The target is the enamine deaminase RidA. Its binding site spans a few strands, a neighboring helix and the loops around them.

Target sequence: MKESITKISKVDGVPIPRASYSVYSRVGNHLFLAGQVAMNPDTGEIPKSFADQCRLVLDNIKITLESAGTSMENILKTTVFLKDRAYHSELDEIYKGYFQNGFPARSTIVAKLMHEDFLVEIEAIVWVPD

Starting minibinder, 87 residues: NQFSGLSTEEKKALIEILDIAARILTRAARAIAKAADAVNKLANASGGEDAEKLRALVKILKKIAMRLGKVAYRLTVQEQEAERLLQ

This is the structural model for those sequences.
Amino acid sequence: MKESITKISKVDGVPIPRASYSVYSRVGNHLFLAGQVAMNPDTGEIPKSFADQCRLVLDNIKITLESAGTSMENILKTTVFLKDRAYHSELDEIYKGYFQNGFPARSTIVAKLMHEDFLVEIEAIVWVPD
Amino acid sequence: NQFSGLSTEEKKALIEILDIAARILTRAARAIAKAADAVNKLANASGGEDAEKLRALVKILKKIAMRLGKVAYRLTVQEQEAERLLQ
Repeated sequence: MKESITKISKVDGVPIPRASYSVYSRVGNHLFLAGQVAMNPDTGEIPKSFADQCRLVLDNIKITLESAGTSMENILKTTVFLKDRAYHSELDEIYKGYFQNGFPARSTIVAKLMHEDFLVEIEAIVWVPD
Repeated sequence: NQFSGLSTEEKKALIEILDIAARILTRAARAIAKAADAVNKLANASGGEDAEKLRALVKILKKIAMRLGKVAYRLTVQEQEAERLLQ
């Protein structure tokens, strides 16, 4: 039997990629989510506050995983890119509310993001149950 | 491939149907997942037997949401395959 790779180019209610990448790729029970940024899928607007951006990013992840037949609880690892270390405690307060049964592995780093208005970007590696 | 014998017009119609169905099921999965979250919050504010019953409902709702998402995923894969065959 051959494991096939799928690459999903759009997900309803999630921003369509604006460059050469898929929303996620999947092989077998493993899903690799593209870095999610704080862009409103309907308007293209970027919220000004960190809290609004963080919730939008996490909501986009949640919506994408639900559309793939999995959930936030099946995230194996997140990587969090923050514009400034000052956002770490606010990130953690919001982030913890998205998980009910323990937390995935996480790397958190400070990075210059691809748009000056982005304050946070999150990617994930996710389990998809049979 | 199950689509390779279809005409161009049949493939276009199939793409449209698969897209609509996938979007409907995705939205249904999200609605049920949101309901599960709301029931979970109620369970956390409840005690005893009521909390136990509400948590059991959360498990059922989450299972339904995942099943709907799996069908939406399969339809999306089929839609993208049909689009590839038009090219």

The binder faces RidA with two helices, called helix 1 and helix 2. All structures and binding changes here are computational predictions, not experimental observations. Each mutant is made from, and compared with, the baseline, meaning the best design so far.

## Mutant 1

Problem: What do T26S, R30A and D37Q in helix 1 do together with K70H in helix 2?

Solution: Predicted binding is about unchanged, and the baseline stays. The binder gives up salt bridges from Arg30 to target Asp12 and from Asp37 to target Lys62, plus the hydrogen bond from Lys70 to the backbone of target Pro129. Ser26 only grazes target Ser67. These contacts appear dispensable, though they do not reveal why.

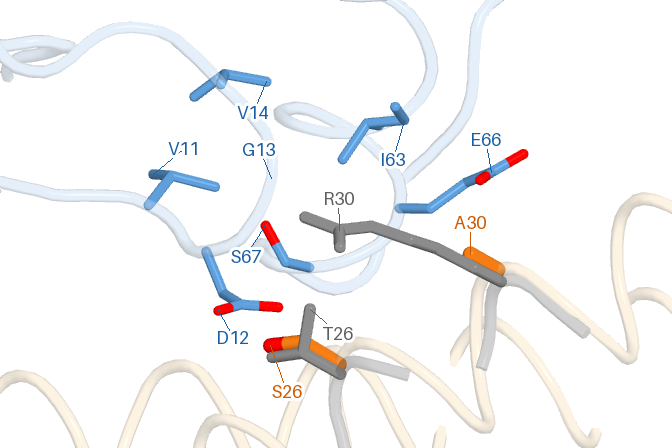
R30A and T26S, with old side chains gray, new ones orange and target residues, including Asp12, Ile63 and Ser67, blue. In every panel, a dashed line is a polar contact in that particular model; only those that persist from model to model count as bonds in the text.

## Mutant 2

Problem: How does A72V in helix 2 fare?

Solution: The calculation has no clear preference, so it is not kept. The larger valine rests against target Ser67, but binder Arg30 loses its bonds to target Asp12. The changes may offset each other.

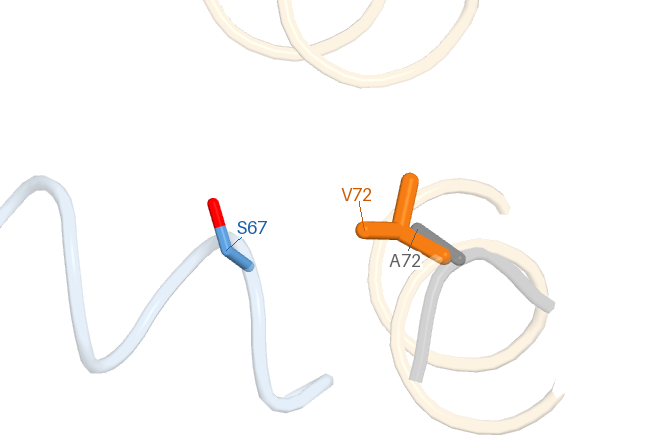
A72V beside target Ser67.

## Mutant 3

Problem: What follows from Q78Y in helix 2?

Solution: Predicted binding holds level, and the baseline stands. Neither glutamine nor tyrosine makes lasting contact with RidA here, which probably explains the indifference.

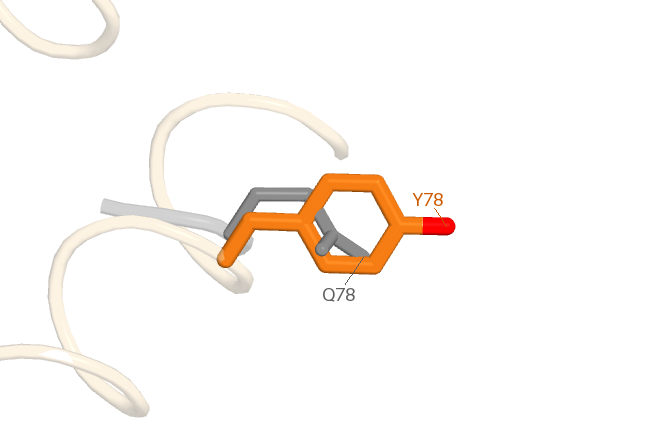
Q78Y, with no target residue near enough to draw.

## Mutant 4

Problem: What is the effect of combining R30S, N40S, K70T and Q80F?

Solution: It is a large predicted loss, and the binder cannot be placed reliably. In the baseline, Gln80 in helix 2 hydrogen-bonds to the backbone of target Lys7 and Ser9, which a phenyl ring cannot do. Since positions 30 and 70 tolerate other replacements in mutant 1, Q80F is a reasonable suspect, though it is not isolated.

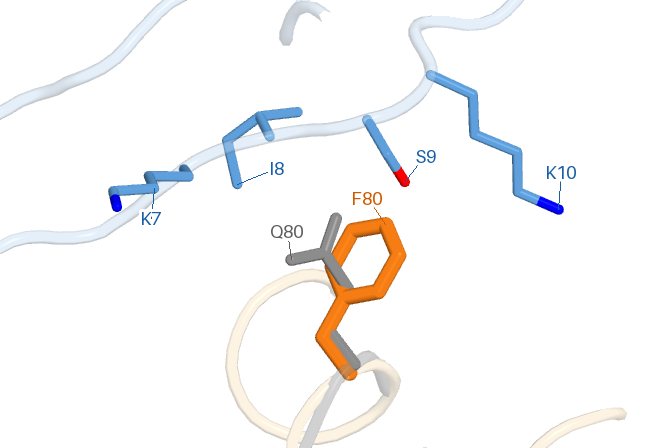
Q80F laid onto the earlier design's pose, near target Lys7, Ile8, Ser9 and Lys10.

## Mutant 5

Problem: What does Q80W do alone?

Solution: The mutant is predicted to bind far more weakly, with no dependable bound arrangement. Glutamine's slim amide can both donate and accept hydrogen bonds along the target's Lys7 to Ser9 stretch. The bulky indole probably cannot reproduce that fit.

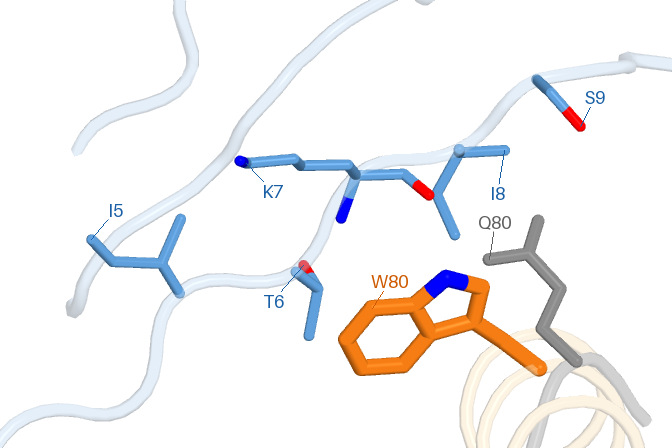
Q80W beside target residues Ile5 through Ser9.

## Mutant 6

Problem: How does the interface respond to T76F in helix 2?

Solution: The substitution is strongly disfavored by the calculation. Binder Thr76 lies against target Ile8, and phenylalanine reaches both Ile8 and Lys10. The contacts do not explain the loss, although the ring may be too bulky for the helix to sit comfortably.

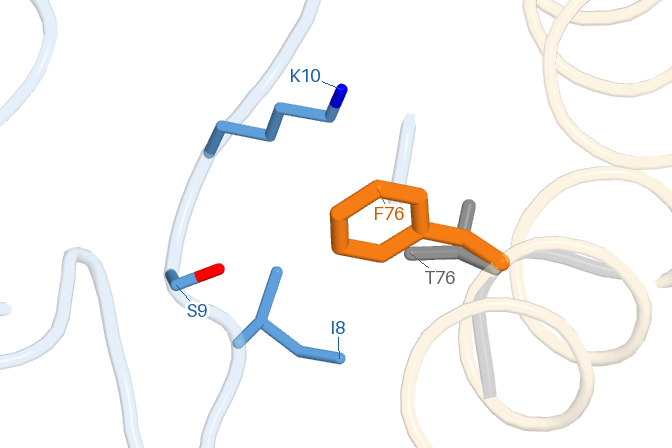
T76F near target Ile8, Ser9 and Lys10.

## Mutant 7

Problem: What happens with Y73Q in helix 2?

Solution: It is predicted to impair binding greatly. Binder Tyr73 nestles among target Ile8, Tyr24, Arg26 and Ala68 and hydrogen-bonds to Thr6. Glutamine only skims this patch, and binder Val77 and Gln80 lose packing too. A broad aromatic face seems to anchor this part of the helix.

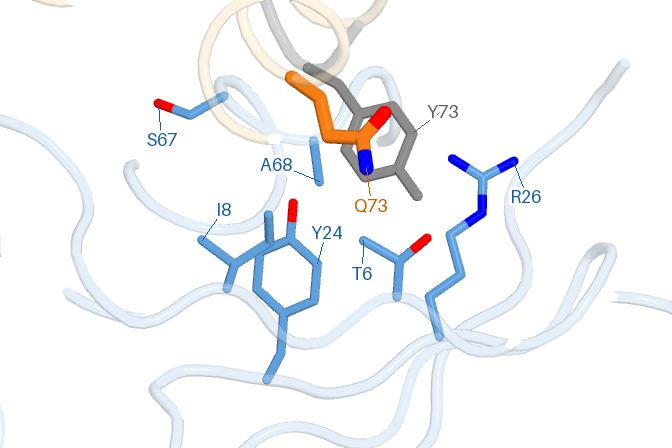
Y73Q among target Thr6, Ile8, Tyr24, Arg26 and Ala68.

## Mutant 8

Problem: What happens with N40Y in helix 1?

Solution: It brings a predicted gain and becomes the baseline. Asparagine scarcely reaches Gln100 in a target loop, whereas the longer tyrosine lies against it. Binder Asp37 also gains a hydrogen bond to that glutamine, and Arg30 gains packing with target Glu66. The ring probably helps by covering more surface.

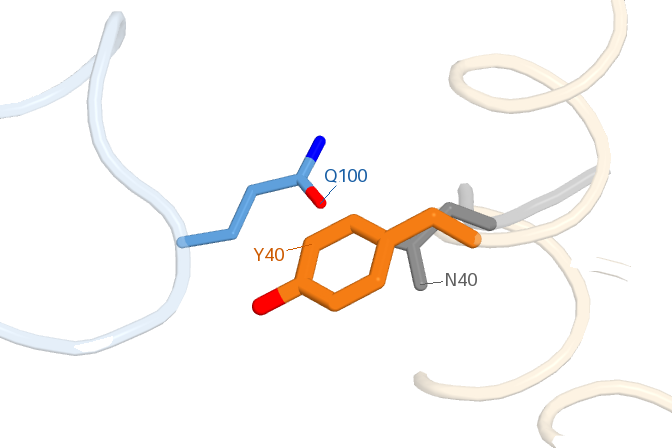
N40Y beside target Gln100.

## Mutant 9

Problem: How do R23P, K62L, V77S and Q80M fare together?

Solution: They give a large predicted loss and leave the binder's placement uncertain. Leucine cannot make binder Lys62's hydrogen bond to target Gln100, and methionine lacks Gln80's amide. Proline may also distort helix 1 near target Asp12, while serine offers target Thr6 less surface than valine. Any of these could contribute.

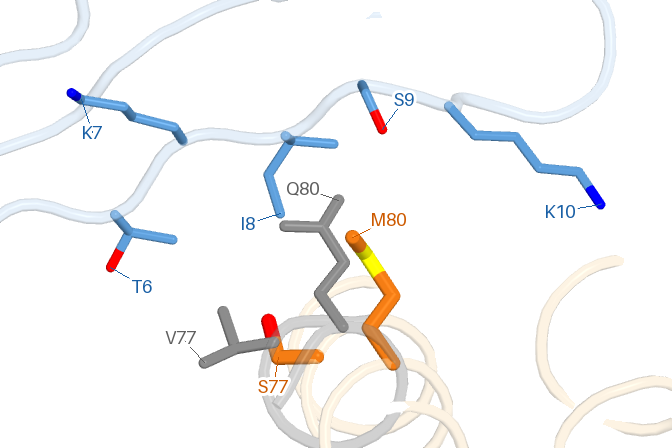
Q80M and V77S near target residues Thr6 through Lys10.

## Mutant 10

Problem: What comes of D19W, K62Y, G69S and K70Y?

Solution: Binding is predicted to be much weaker, and no trustworthy pose emerges. Aromatic rings replace the charged side chains that meet target Lys10, Gln100 and Pro129. Serine adds bulk where binder Gly69 passes the target's Glu66 to Gly69 stretch. Lost polar bonds and crowding are both plausible causes.

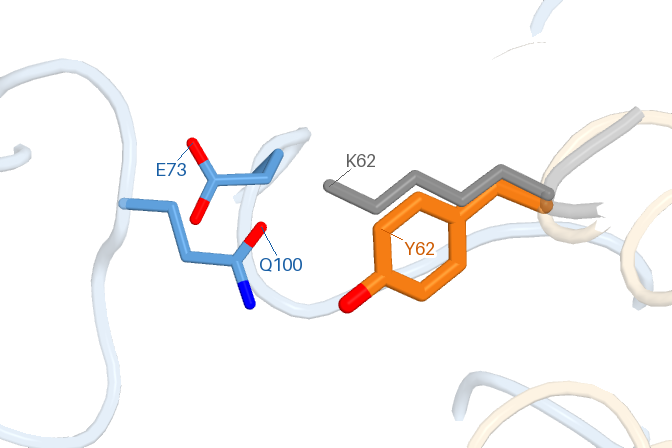
K62Y laid onto the earlier design's pose, near target Glu73 and Gln100.

## Mutant 11

Problem: What comes of A29T and A33S in helix 1 with A72V and Y73F in helix 2?

Solution: The set is predicted to improve binding, and all four join Tyr40 in the baseline. Binder Thr29 leans on target Glu66, Ser33 hydrogen-bonds to target Lys62 and Glu66, and Val72 meets target Ser67. Phe73 keeps the ring's packing without the hydrogen bond to target Thr6, suggesting that the hydroxyl is expendable. Binder Arg30 loses its bonds to target Asp12. Slightly larger side chains may fit the target helix better than alanines, but none can take sole credit, and A72V alone is neutral in mutant 2.

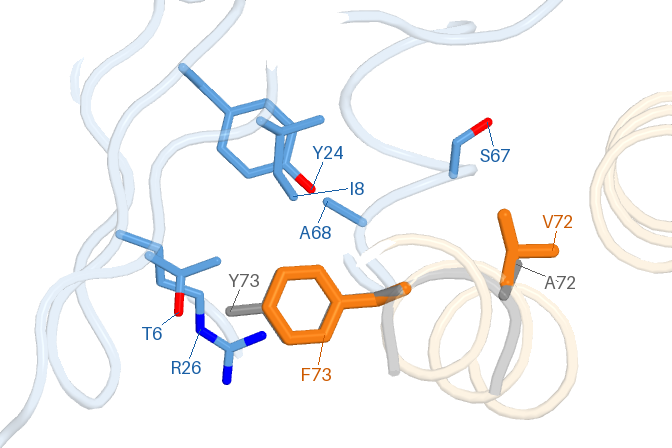
Y73F and A72V near target Thr6, Ile8, Tyr24, Arg26 and Ser67.

## Mutant 12

Problem: How does the calculation treat R23N, Y40T, G69S and V77L?

Solution: It strongly disfavors them and finds no reliable placement. The ring that covers target Gln100 is gone, as is the arginine beside target Asp12. As in mutant 10, serine replaces binder Gly69 opposite the target helix, a suggestive recurrence that does not establish the cause.

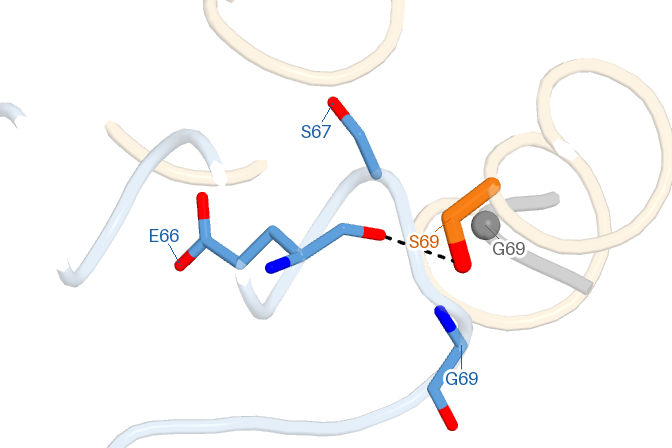
G69S near target Glu66, Ser67 and Gly69.

## Mutant 13

Problem: What does L18Y in helix 1 do?

Solution: There is no appreciable predicted change, and leucine stays. Neither side chain engages RidA steadily, so the ring presumably has nothing to add to the interface.

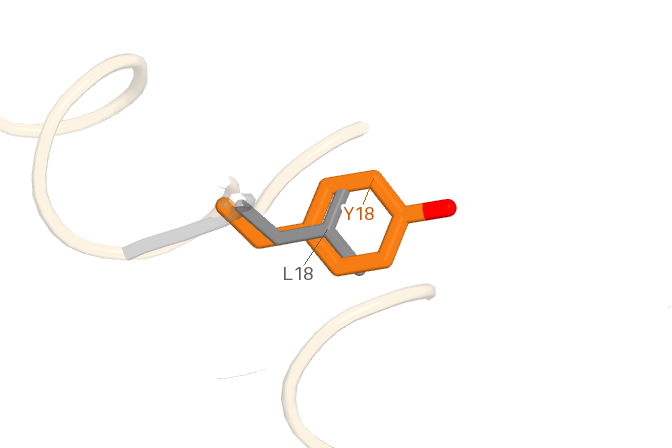
L18Y, with no target residue within drawing range.

## Mutant 14

Problem: What results from Y40Q, R67K, V72S and F73E?

Solution: The result is a predicted loss. Binder Glu73 forms a salt bridge with target Arg26 and a hydrogen bond with Tyr24, but gives up the ring's packing against target Thr6 and Ala68. Gln40 loses target Gln100, Ser72 hardly reaches target Ser67, and binder position 67 stays out of contact. The new bonds may not repay the lost packing and the cost of partly burying a charge.

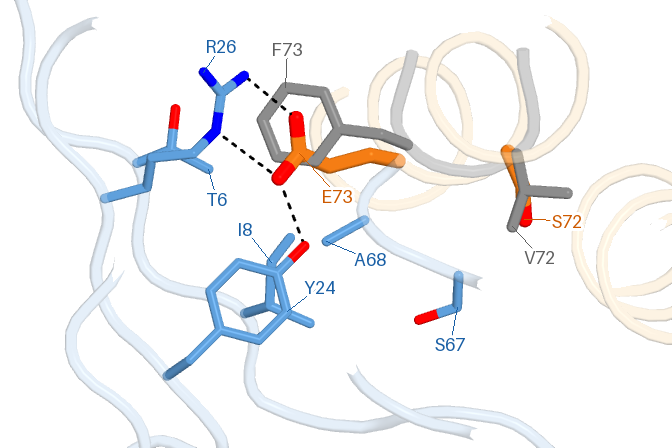
F73E and V72S near target Ile8, Tyr24, Arg26 and Ser67.

## Mutant 15

Problem: Where do D19F, R23Y, T26H and M66Q leave the design?

Solution: It is predicted to bind about as well, so the baseline is retained. Target Lys10 loses its salt bridges to binder Asp19 and Glu79, while His26 hydrogen-bonds to the backbone of target Ile63 and rests on Ser67. Binder Tyr23 and Gln66 preserve contact with target Asp12 and Pro129, respectively. Either the bridges matter little or the new contacts compensate.

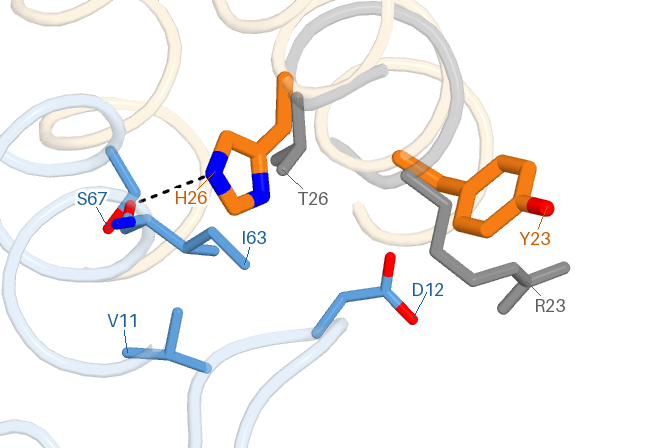
T26H and R23Y near target Val11, Asp12, Ile63 and Ser67.

## Mutant 16

Problem: What is the effect of Y40K, G69S, V72A and F73Y?

Solution: They are predicted to impair binding severely. Binder Ser69 hydrogen-bonds to the backbone of target Glu66 and Gly69, and Lys40 bonds to target Gln100. However, Ala72 leaves target Ser67, the ring at 73 loses target Thr6 and Ile8, and binder Ser33 loses its hydrogen bonds. Since earlier baselines carry Ala72 and Tyr73, one inference is that Ser69 shifts how the helices sit.

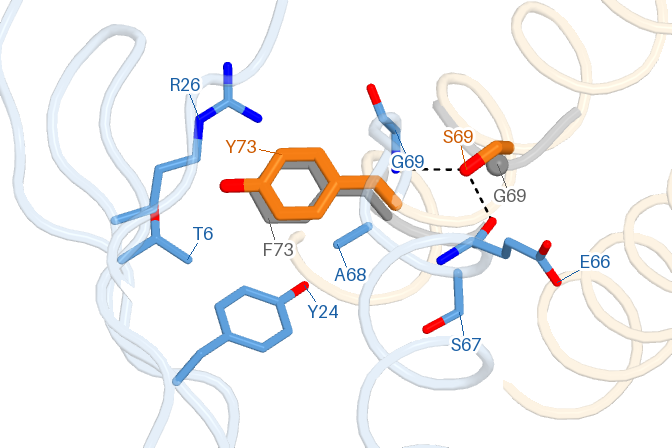
F73Y and G69S near target Tyr24, Arg26, Glu66 and Gly69.

## Mutant 17

Problem: How do Y40E, A45S, G69S and F73Y fare?

Solution: A large predicted loss follows. Binder Ser69 again bonds to the target backbone, while Tyr73 misses target Ile8 and Ser33 loses target Lys62. Glu40 only brushes target Gln100, and binder position 45 makes no stable contact. Every mutant with G69S is strongly disfavored, which suggests that this spot needs glycine's small size, though the substitution is never tested alone.

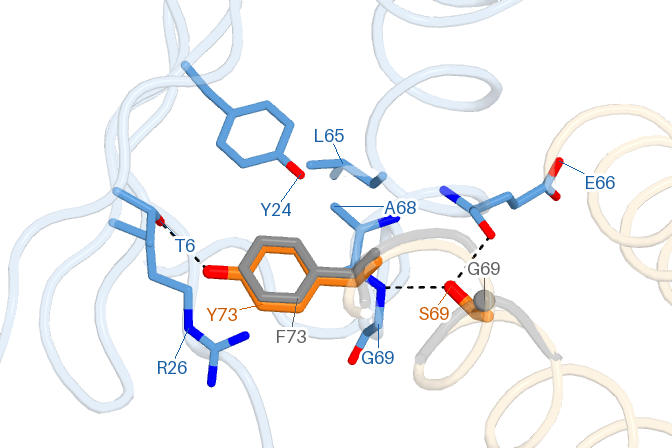
F73Y and G69S near target Thr6, Tyr24, Glu66, Ala68 and Gly69.

## Mutant 18

Problem: What follows from L18N, Y40Q, V72A and F73E?

Solution: The mutant is predicted to bind far more weakly. Binder Glu73 again trades aromatic packing for bonds to target Tyr24 and Arg26, and Ala72 makes only faint contact with target Ser67. Target Gln100 loses the Tyr40 ring and its hydrogen bonds to binder Asp37 and Lys62. Weakening both patches probably matters, but the contacts do not clearly explain why the loss exceeds that of mutant 14.

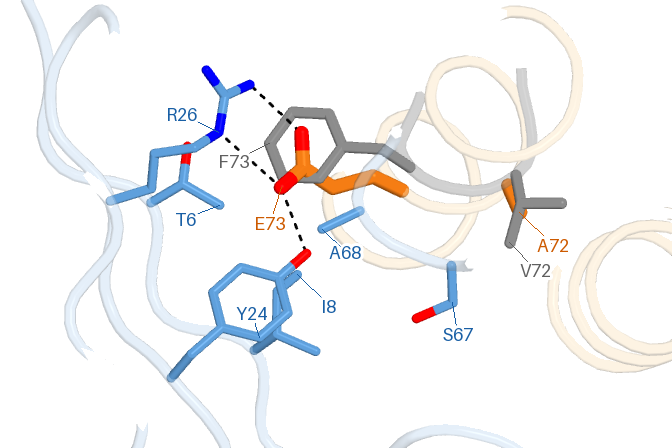
F73E and V72A near target Ile8, Tyr24, Arg26 and Ser67.

## The final design

The best design is mutant 11, carrying A29T, A33S, N40Y, A72V and Y73F. It is predicted to bind much more tightly than the starting design.

Final sequence: NQFSGLSTEEKKALIEILDIAARILTRATRAISKAADAVYKLANASGGEDAEKLRALVKILKKIAMRLGKVVFRLTVQEQEAERLLQ

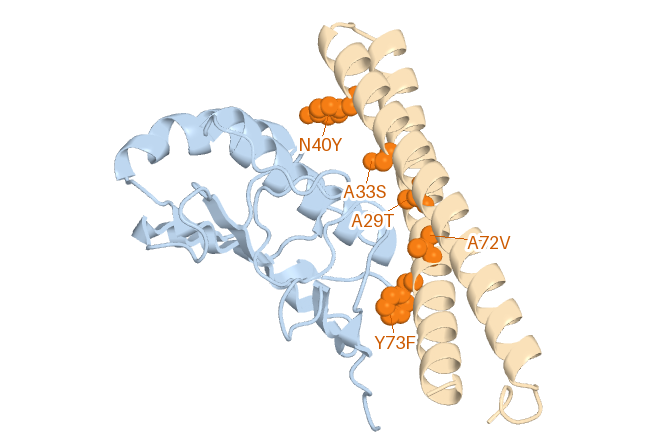
The final complex, with the target pale blue, the binder pale orange and side chains that differ from the start as orange spheres.

On helix 2, the predictions favor an aromatic ring at 73 against target Ile8, Tyr24, Arg26 and Ala68, and glutamine at 80 to bond with the backbone of target Lys7 and Ser9. They prefer compact threonine to phenylalanine at 76 and, on less direct evidence, glycine to serine at 69. On helix 1, they favor tyrosine at 40 against target Gln100. Binder Thr29, Ser33 and Val72, which line the target helix, are favored as a group with Phe73.

Several salt bridges appear negotiable, and tyrosine at the noncontacting positions 18 and 78 adds nothing evident. The predictions argue against replacing the ring at 73 with glutamine or glutamate, placing large hydrophobic side chains at 76 or 80, and gaining hydrogen bonds at the expense of close packing.